# Side-chain recognition between a nanobody and a PqqD family peptide chaperone

The target was an HPr-rel-A system PqqD family peptide chaperone from Sedimenticola.

Target sequence: MNLNGASLKVSHSAWSLATSGEYHWAQWNDSDEIVLYFTGSGDTFLISYFGYLLLDALKGSPKTAEDLDKLLSASDSIPHDLLPIPKEMIDSHLFHFQKLGLIEL

Starting nanobody, numbered sequentially along the chain: QVQLVESGGGLVQAGGSLRLSCAASGSTISLADMGWYRQAPGKQRELVAAIYVVDITSYADSVKGRFTLSRDNAKNTVYLQMNSLKPEDTAVYYCNVFGKRNYWGQGTQVTVSS

Predicted starting complex, target first:
Amino acid sequence: MNLNGASLKVSHSAWSLATSGEYHWAQWNDSDEIVLYFTGSGDTFLISYFGYLLLDALKGSPKTAEDLDKLLSASDSIPHDLLPIPKEMIDSHLFHFQKLGLIEL
Amino acid sequence: QVQLVESGGGLVQAGGSLRLSCAASGSTISLADMGWYRQAPGKQRELVAAIYVVDITSYADSVKGRFTLSRDNAKNTVYLQMNSLKPEDTAVYYCNVFGKRNYWGQGTQVTVSS
Repeated sequence: MNLNGASLKVSHSAWSLATSGEYHWAQWNDSDEIVLYFTGSGDTFLISYFGYLLLDALKGSPKTAEDLDKLLSASDSIPHDLLPIPKEMIDSHLFHFQKLGLIEL
Repeated sequence: QVQLVESGGGLVQAGGSLRLSCAASGSTISLADMGWYRQAPGKQRELVAAIYVVDITSYADSVKGRFTLSRDNAKNTVYLQMNSLKPEDTAVYYCNVFGKRNYWGQGTQVTVSS
């Protein structure tokens, strides 16, 4: 087991949707952007389509980044010519959502 | 519907520089997940550089320190500055935008002569 600081962050921690509020979704006009109103903070966010897929995949149960990769890679929402999903794509969105208070460990 | 137009490719000697542009129309790219991919003849397409969320950039190990990706929201355009070019950078470079549909440009050829 690698015990340096980066390895501690890559343990099998599972992400959950924040429990402090409810998620209200709306499409932004005709665009791929999705509007999220989160009642926990009272904030409104513009969410990319991939960001939406990640938050949607977290419904029901906590999931690790690896779980999310497997789930999304098997879904019809990710075209085959983008597989494998870049790890940094998943990690960047998870980090961003944590900073916004939309997901938690 | 999103359309992507790449430009800026060409022939350059090793050690030289090129700047690729990817101009988007039909959608705003300020929050888009975008990437530059390249494909050399007989090889698999590979991710070269990407910008995720607002401003998180990521690079393939083979290009770190030589390539810089930037986004100009006013022009709805992403740039790939390629410095210290090597013959192994020779490829067709494609811009990609991920949304409900997966959008690709037609590609721009980069040729680096030794």

All structures and binding effects described here came from prediction, so they are presumably reasonable estimates, but none was measured.

1. Ile56Leu and Gly99Ser, made in the starting nanobody, left computed binding about the same. Leu56 rested on target Ser92, as isoleucine had. Ser99 added a hydrogen bond to target Asp32, but binder Lys100 lost its backbone bond to that residue, and binder Asp33 lost its bond to target Ser48. These changes may have cancelled out. The starting design remained the template.

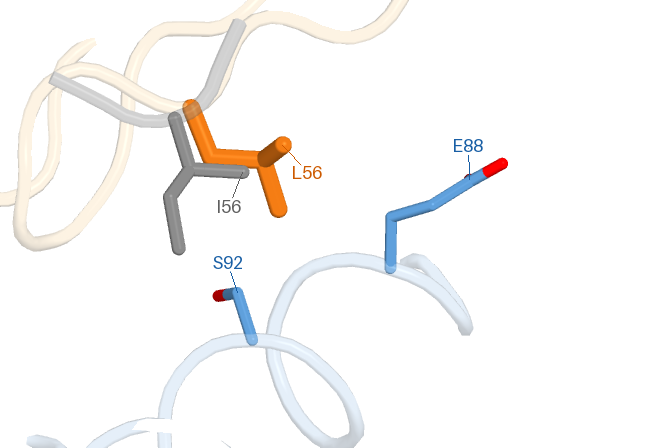
Ile56Leu beside target Glu88 and Ser92, with the old side chain in gray, the new one in orange and target residues in blue. Each close-up shows one of several predicted models, with close polar atoms joined by dashes; the discussion ignores those that don't recur across predictions.

2. The variant with Leu31Phe and Ala32Arg outperformed the template in silico. In CDR1, Phe31 kept leucine's contact with target Leu46, while Arg32 reached target Asp32, where alanine had made no steady contact. A long cationic side chain plausibly suited this acidic loop, although the edits were not tested separately. This variant became the template.

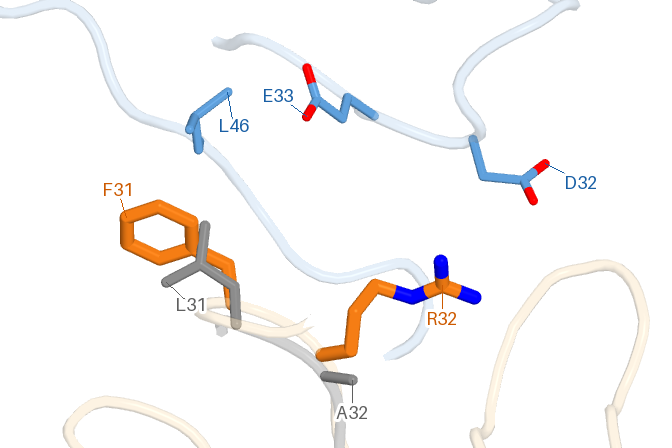
Leu31Phe and Ala32Arg with target Asp32, Glu33 and Leu46.

3. For Phe31Tyr, Gly99Leu and Asn102Asp, the predicted effect was negative. Tyr31 extended its contact from target Leu46 to Ile47 and Ser48. In CDR3, Leu99 settled against target Tyr49, Phe50 and Ile78, but neighbouring binder Phe98 lost target Tyr49, Leu53 and Ile78. Asp102 gave up asparagine's contacts with target Pro79 and Leu82. The leucine may therefore have displaced hydrophobic packing more than it added any. The template was kept.

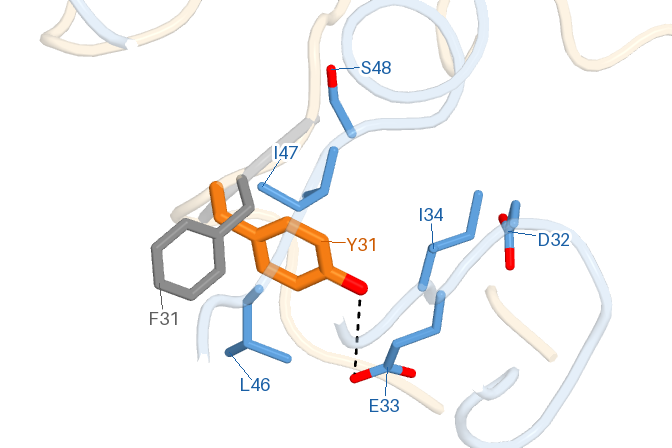
Phe31Tyr with target Leu46, Ile47, Ser48 and nearby residues.

4. With Tyr52Ile and Gly99Leu, computed binding went down. The pose shifted: in CDR2, Tyr52 had lain against target Glu88 and Met89, whereas Ile52 met Ser92, His93 and His96 farther along the same helix. Binder Val53 lost target Ser92 and His93, and Leu99 only grazed the surface. The rearranged CDR2 may have fitted the helix less well, and neither edit was retained.

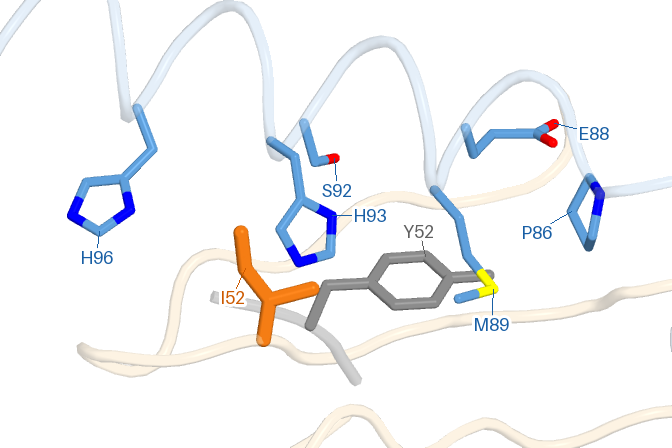
Tyr52Ile along the target stretch from Pro86 to His96.

5. Tyr52Thr, Ile56Val and Gly99Leu together were expected to enhance affinity. The small, polar Thr52 kept target Met89 and exchanged Glu88 for His93, while Val56 preserved the contact with target Ser92. Leu99 made only glancing contacts. Elsewhere, binder Arg32 gained a hydrogen bond to the backbone of target Ser31, and binder Asn102 one to target Asp81. Since the preceding variant also carried Gly99Leu, the difference between them lay at positions 52 and 56, where smaller side chains perhaps sat more comfortably against the helix. All three edits entered the template.

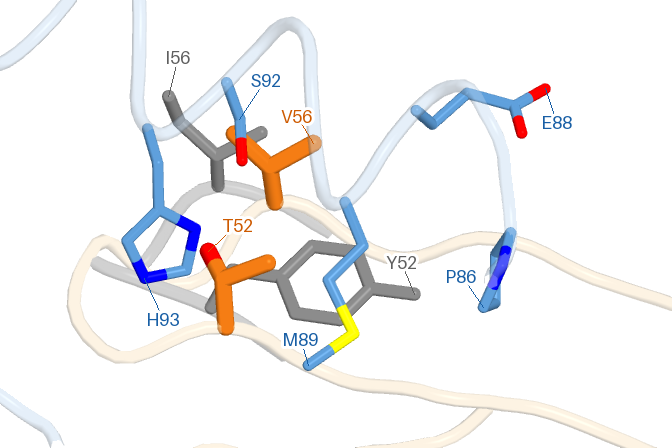
Tyr52Thr and Ile56Val with target Glu88, Met89, Ser92 and His93.

6. Phe31His, Thr52Val and Leu99Tyr were predicted to be very harmful. His31 still touched target Leu46, but the pose shifted. Val52, similar in shape to threonine but lacking its hydroxyl, exchanged target Met89 for Ser92. Tyr99 hydrogen-bonded to target Gln27 and the backbone of Asp32, while binder Tyr37 lost target Leu82 and binder Val54 lost target His96. The new polar bonds apparently did not repay the altered fit, and the template stood.

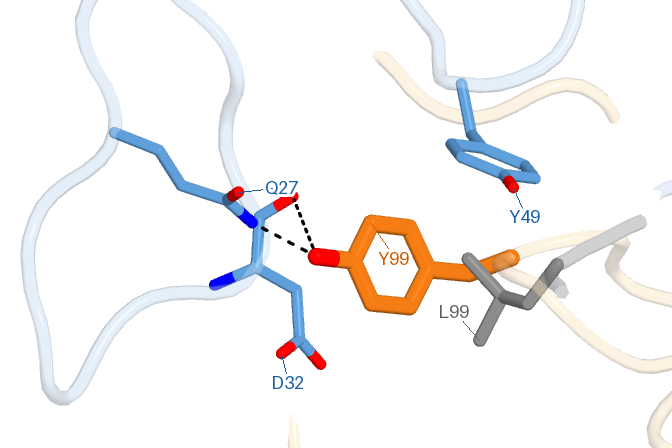
Leu99Tyr with target Gln27, Asp32 and Tyr49.

7. A variant combining Gly26Arg, Ser58Ile and Asn96Val underperformed in silico. Position 26 made no steady contact before or after. Ile58 broadened serine's contact with target Glu88 to include Pro86 and Met89, but binder Leu47 lost target Pro86, and binder positions 37 and 96 lost target Leu82. The bulkier residue at 58 may have gained its contacts at the framework's expense. The edits were dropped.

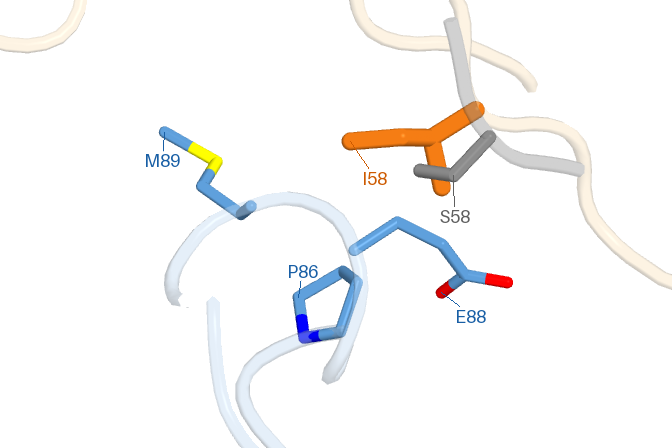
Ser58Ile with target Pro86, Glu88 and Met89.

8. Computed binding went up with Gly26Pro, Phe31Gln and Asn102Asp. Pro26 stayed off the target, Gln31 kept the contact with target Leu46, and Asp102 relinquished target Pro79, Asp81 and Leu82. The edited residues' own contacts thus did not explain the gain. It may have arisen indirectly, as binder Arg32 now formed salt bridges with target Asp32 and Glu33, and binder Asp33 moved its packing from target Met89 to His93. This variant became the template.

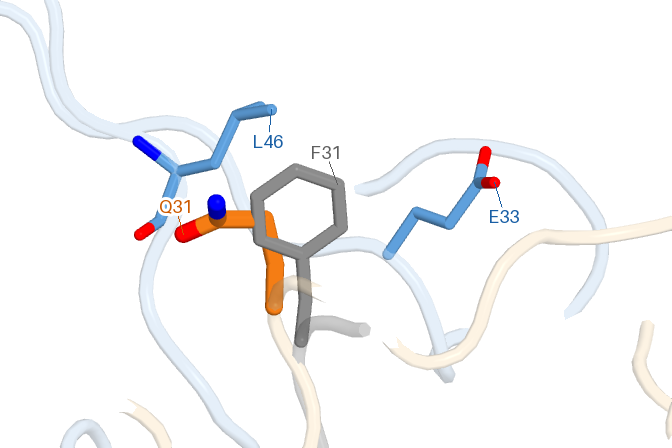
Phe31Gln with target Glu33 and Leu46.

9. The predicted effect of Arg32Lys, Thr52Tyr and Phe98Ala was strongly negative. Lys32 kept the charge but not arginine's salt bridges. Tyr52 lay across target Pro86, Glu88 and Met89, without the hydrogen bond to target Ser92 that Thr52 made in the template. Ala98 only brushed Met89, vacating the hydrophobic patch of target Phe50, Ile85, Pro86 and Met89 that the phenyl ring had covered. Any of these losses could have mattered, and the template was unchanged.

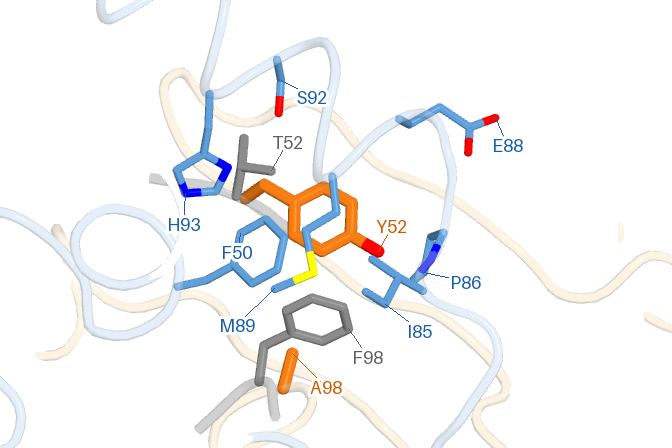
Thr52Tyr and Phe98Ala with target Phe50, Ile85, Pro86, Met89 and Ser92.

10. Asp33Tyr, Thr52Leu and Leu99Val were expected to reduce affinity sharply. The model could not place this variant reliably, so its contacts were unknown. In the template, binder Asp33 hydrogen-bonded to target Ser48 and His93, Thr52 bonded to target Ser92, and Leu99 nestled against target Phe50, Ile78 and Ile85. Replacing compact polar residues with bulky ones, while shortening the leucine, could have disturbed each of these sites. The variant was set aside.

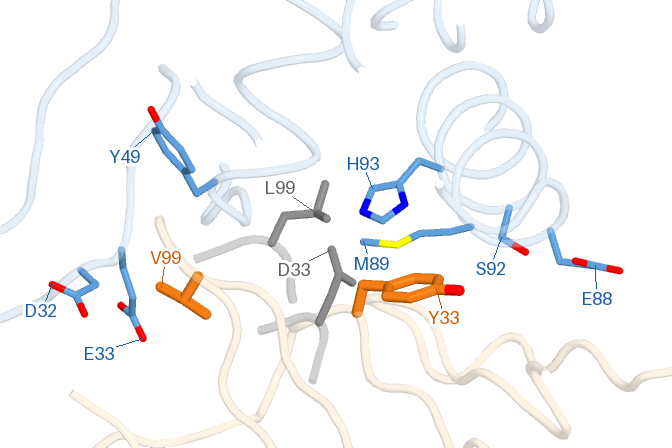
Asp33Tyr and Leu99Val with target residues including Tyr49, Met89 and His93.

11. With Ile51Leu, Ser58Glu and Val97Thr, computed binding went far down. Positions 51 and 97 lost only marginal contacts. In the template, Ser58 touched target Pro86, Glu88 and Met89 and hydrogen-bonded to Glu88. Glu58 bonded to the backbone of target Lys87 and Glu88 but left Met89, and its charge may have been unwelcome near Glu88. Binder Arg32 also lost its salt bridge to target Glu33. The template was retained.

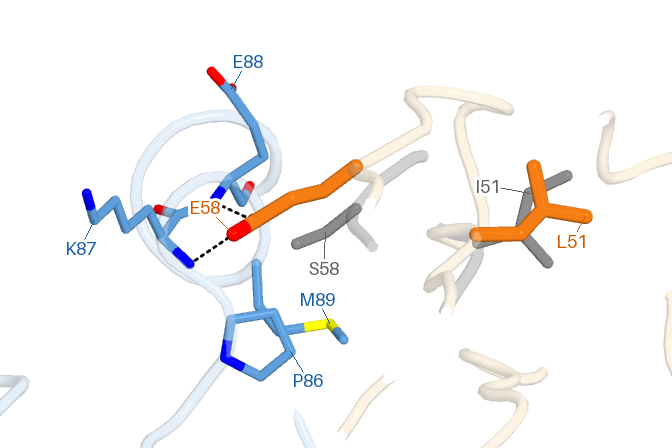
Ser58Glu and Ile51Leu with target Pro86, Lys87, Glu88 and Met89.

12. Ser27Ala, Val53Asp and Ser58Asp underperformed by a wide margin in silico. Binder positions 27 and 53 had little contact with the target in either form. Asp58 bonded to the backbone of target Glu88 and lost Met89, while framework Arg45 lost its salt bridge to target Asp81. Charge repulsion near Glu88 was again possible, though not separable from the other edits. None was carried forward.

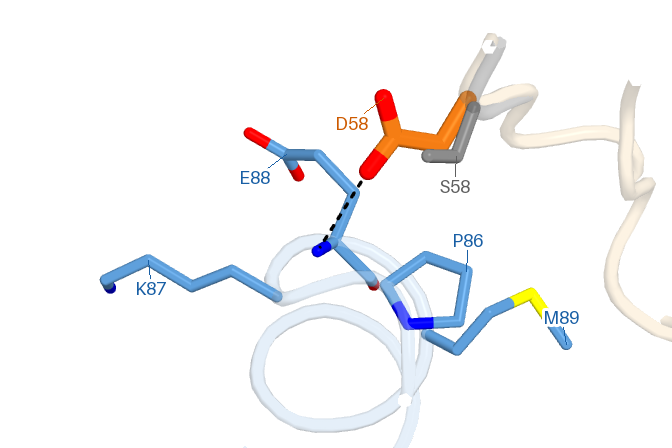
Ser58Asp with target Pro86, Lys87, Glu88 and Met89.

13. Ile51Thr, Val54Pro and Ser58Gly were predicted to do substantial harm. Thr51 remained at the fringe of target Met89, and Pro54 kept valine's contact with target His96. Gly58, lacking a side chain, lost the hydrogen bond to target Glu88 and most of serine's packing. This suggested that position 58 needed serine's particular fit as well as its neutrality, although proline could also have strained CDR2. The template stayed.

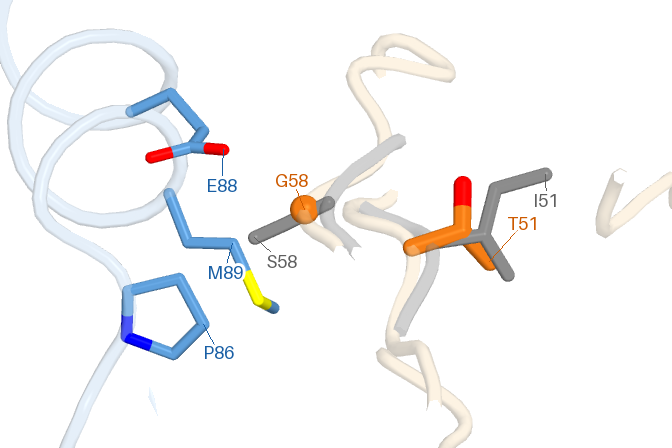
Ser58Gly and Ile51Thr with target Pro86, Glu88 and Met89.

14. For Asp33Glu, Ser58Asn and Arg101Met, the predicted effect was markedly negative. Binder Glu33 preserved the hydrogen bonds to target Ser48 and His93, but Asn58 lost the bond to target Glu88 and the contact with Met89. Met101 leaned on target Pro79 and Leu82, unable to replace arginine's bond to the backbone of target Asp76. Binder Thr52 also lost its bond to target Ser92, and binder Arg45 its salt bridge. This erosion of polar contacts was a likely cause, and the edits were discarded.

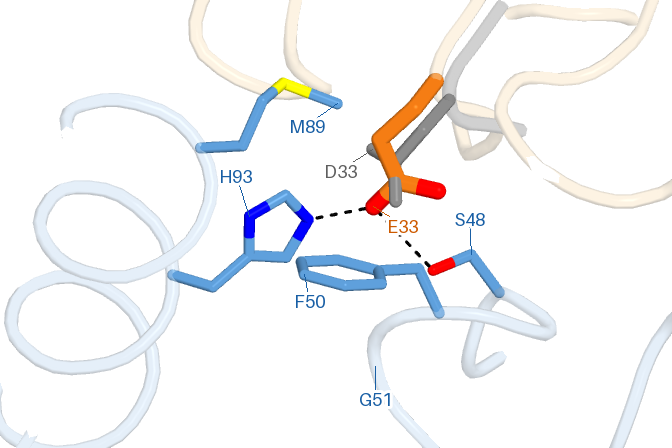
Asp33Glu with target Ser48, Phe50, Met89 and His93.

15. Val53Asn, Val56Glu and Leu99Phe were expected to reduce affinity. Asn53 made firmer contact with target Ser48, and Glu56 stayed on target Ser92. Phe99, however, turned toward target Ser31, Asp32 and Tyr49, leaving the Phe50, Ile78 and Ile85 patch that leucine had occupied. Tyr99 had faced the same way, suggesting that an aromatic ring here did not fit that patch. The template was kept.

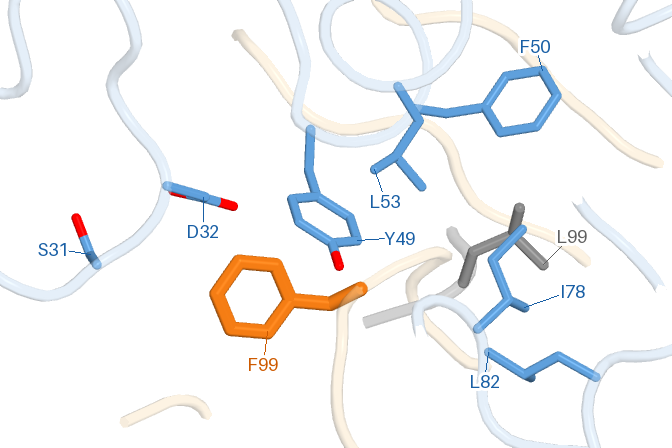
Leu99Phe with target Ser31, Asp32, Tyr49, Phe50 and Ile78.

16. Gln31Asn, Arg32Tyr and Lys100Arg were predicted to be harmless, with computed binding essentially level. Asn31 maintained the contact with target Leu46. Tyr32 lay against target Asp32 without arginine's salt bridges, but Arg100 formed its own salt bridge to that aspartate while keeping target Tyr49. Positive charge supplied from CDR3 may have compensated for its removal from CDR1. The template was not replaced.

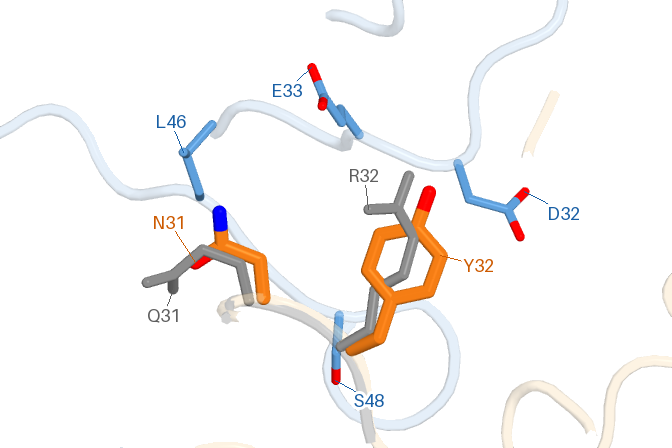
Arg32Tyr and Gln31Asn with target Asp32, Glu33, Leu46 and Ser48.

17. Computed binding went down steeply with Val54Leu and Phe98Gln. Leu54 kept the contact with target His96, whereas polar Gln98 only skimmed the hydrophobic patch that phenylalanine had filled. Binder Ala50 lost target Met89, and binder Arg45 lost target Asp81. As with Phe98Ala, removal of the ring was a likely cause, though it was never tested alone. Neither edit was adopted.

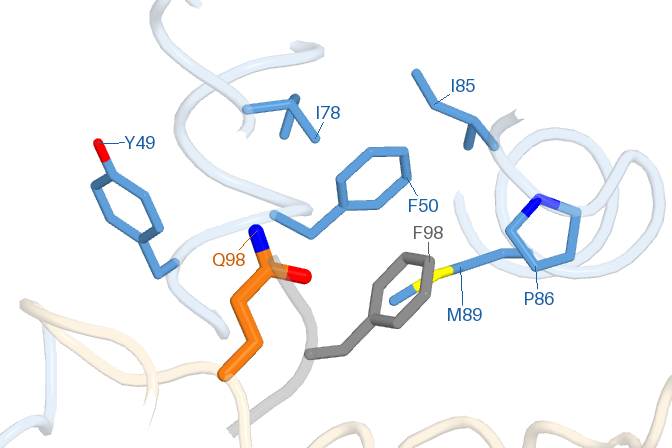
Phe98Gln with target Phe50, Ile85, Pro86, Met89 and nearby residues.

The best design was variant 8, which carried Gly26Pro, Leu31Gln, Ala32Arg, Tyr52Thr, Ile56Val, Gly99Leu and Asn102Asp. It far outperformed the starting nanobody in silico, and its interface was predicted with confidence.

Final sequence: QVQLVESGGGLVQAGGSLRLSCAASPSTISQRDMGWYRQAPGKQRELVAAITVVDVTSYADSVKGRFTLSRDNAKNTVYLQMNSLKPEDTAVYYCNVFLKRDYWGQGTQVTVSS

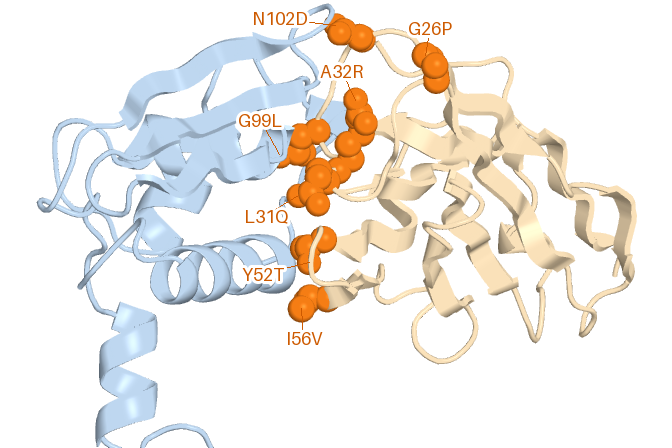
The final complex, with the target in pale blue, the binder in pale orange and side chains that differ from the start as orange spheres.

Because edits always came in groups, the preferences of individual positions remained inferences. The predictions favored a hydrophobic centre, with binder Phe98 and Leu99 covering target Phe50, Ile78, Ile85, Pro86 and Met89, and framework Tyr37, Leu47 and Trp104 meeting target Leu82 and Pro86. Around it they favored compact hydrogen-bonding side chains: binder Asp33 for target Ser48 and His93, Thr52 for Ser92, and Ser58 for Glu88. The target's acidic loops were best matched by positive charge, from binder Arg45 at Asp81 and Arg32 at Asp32 and Glu33, with Arg100 a possible alternative. Binder Arg101 added a bond to the backbone of target Asp76, while position 31 accepted varied side chains against target Leu46.

The predictions disfavored variants that put a small or polar residue at binder position 98, an aromatic ring at 99, or a bulky or nonpolar residue in place of Thr52. They also disfavored every variant that replaced Ser58, whether with an acidic, larger or smaller residue.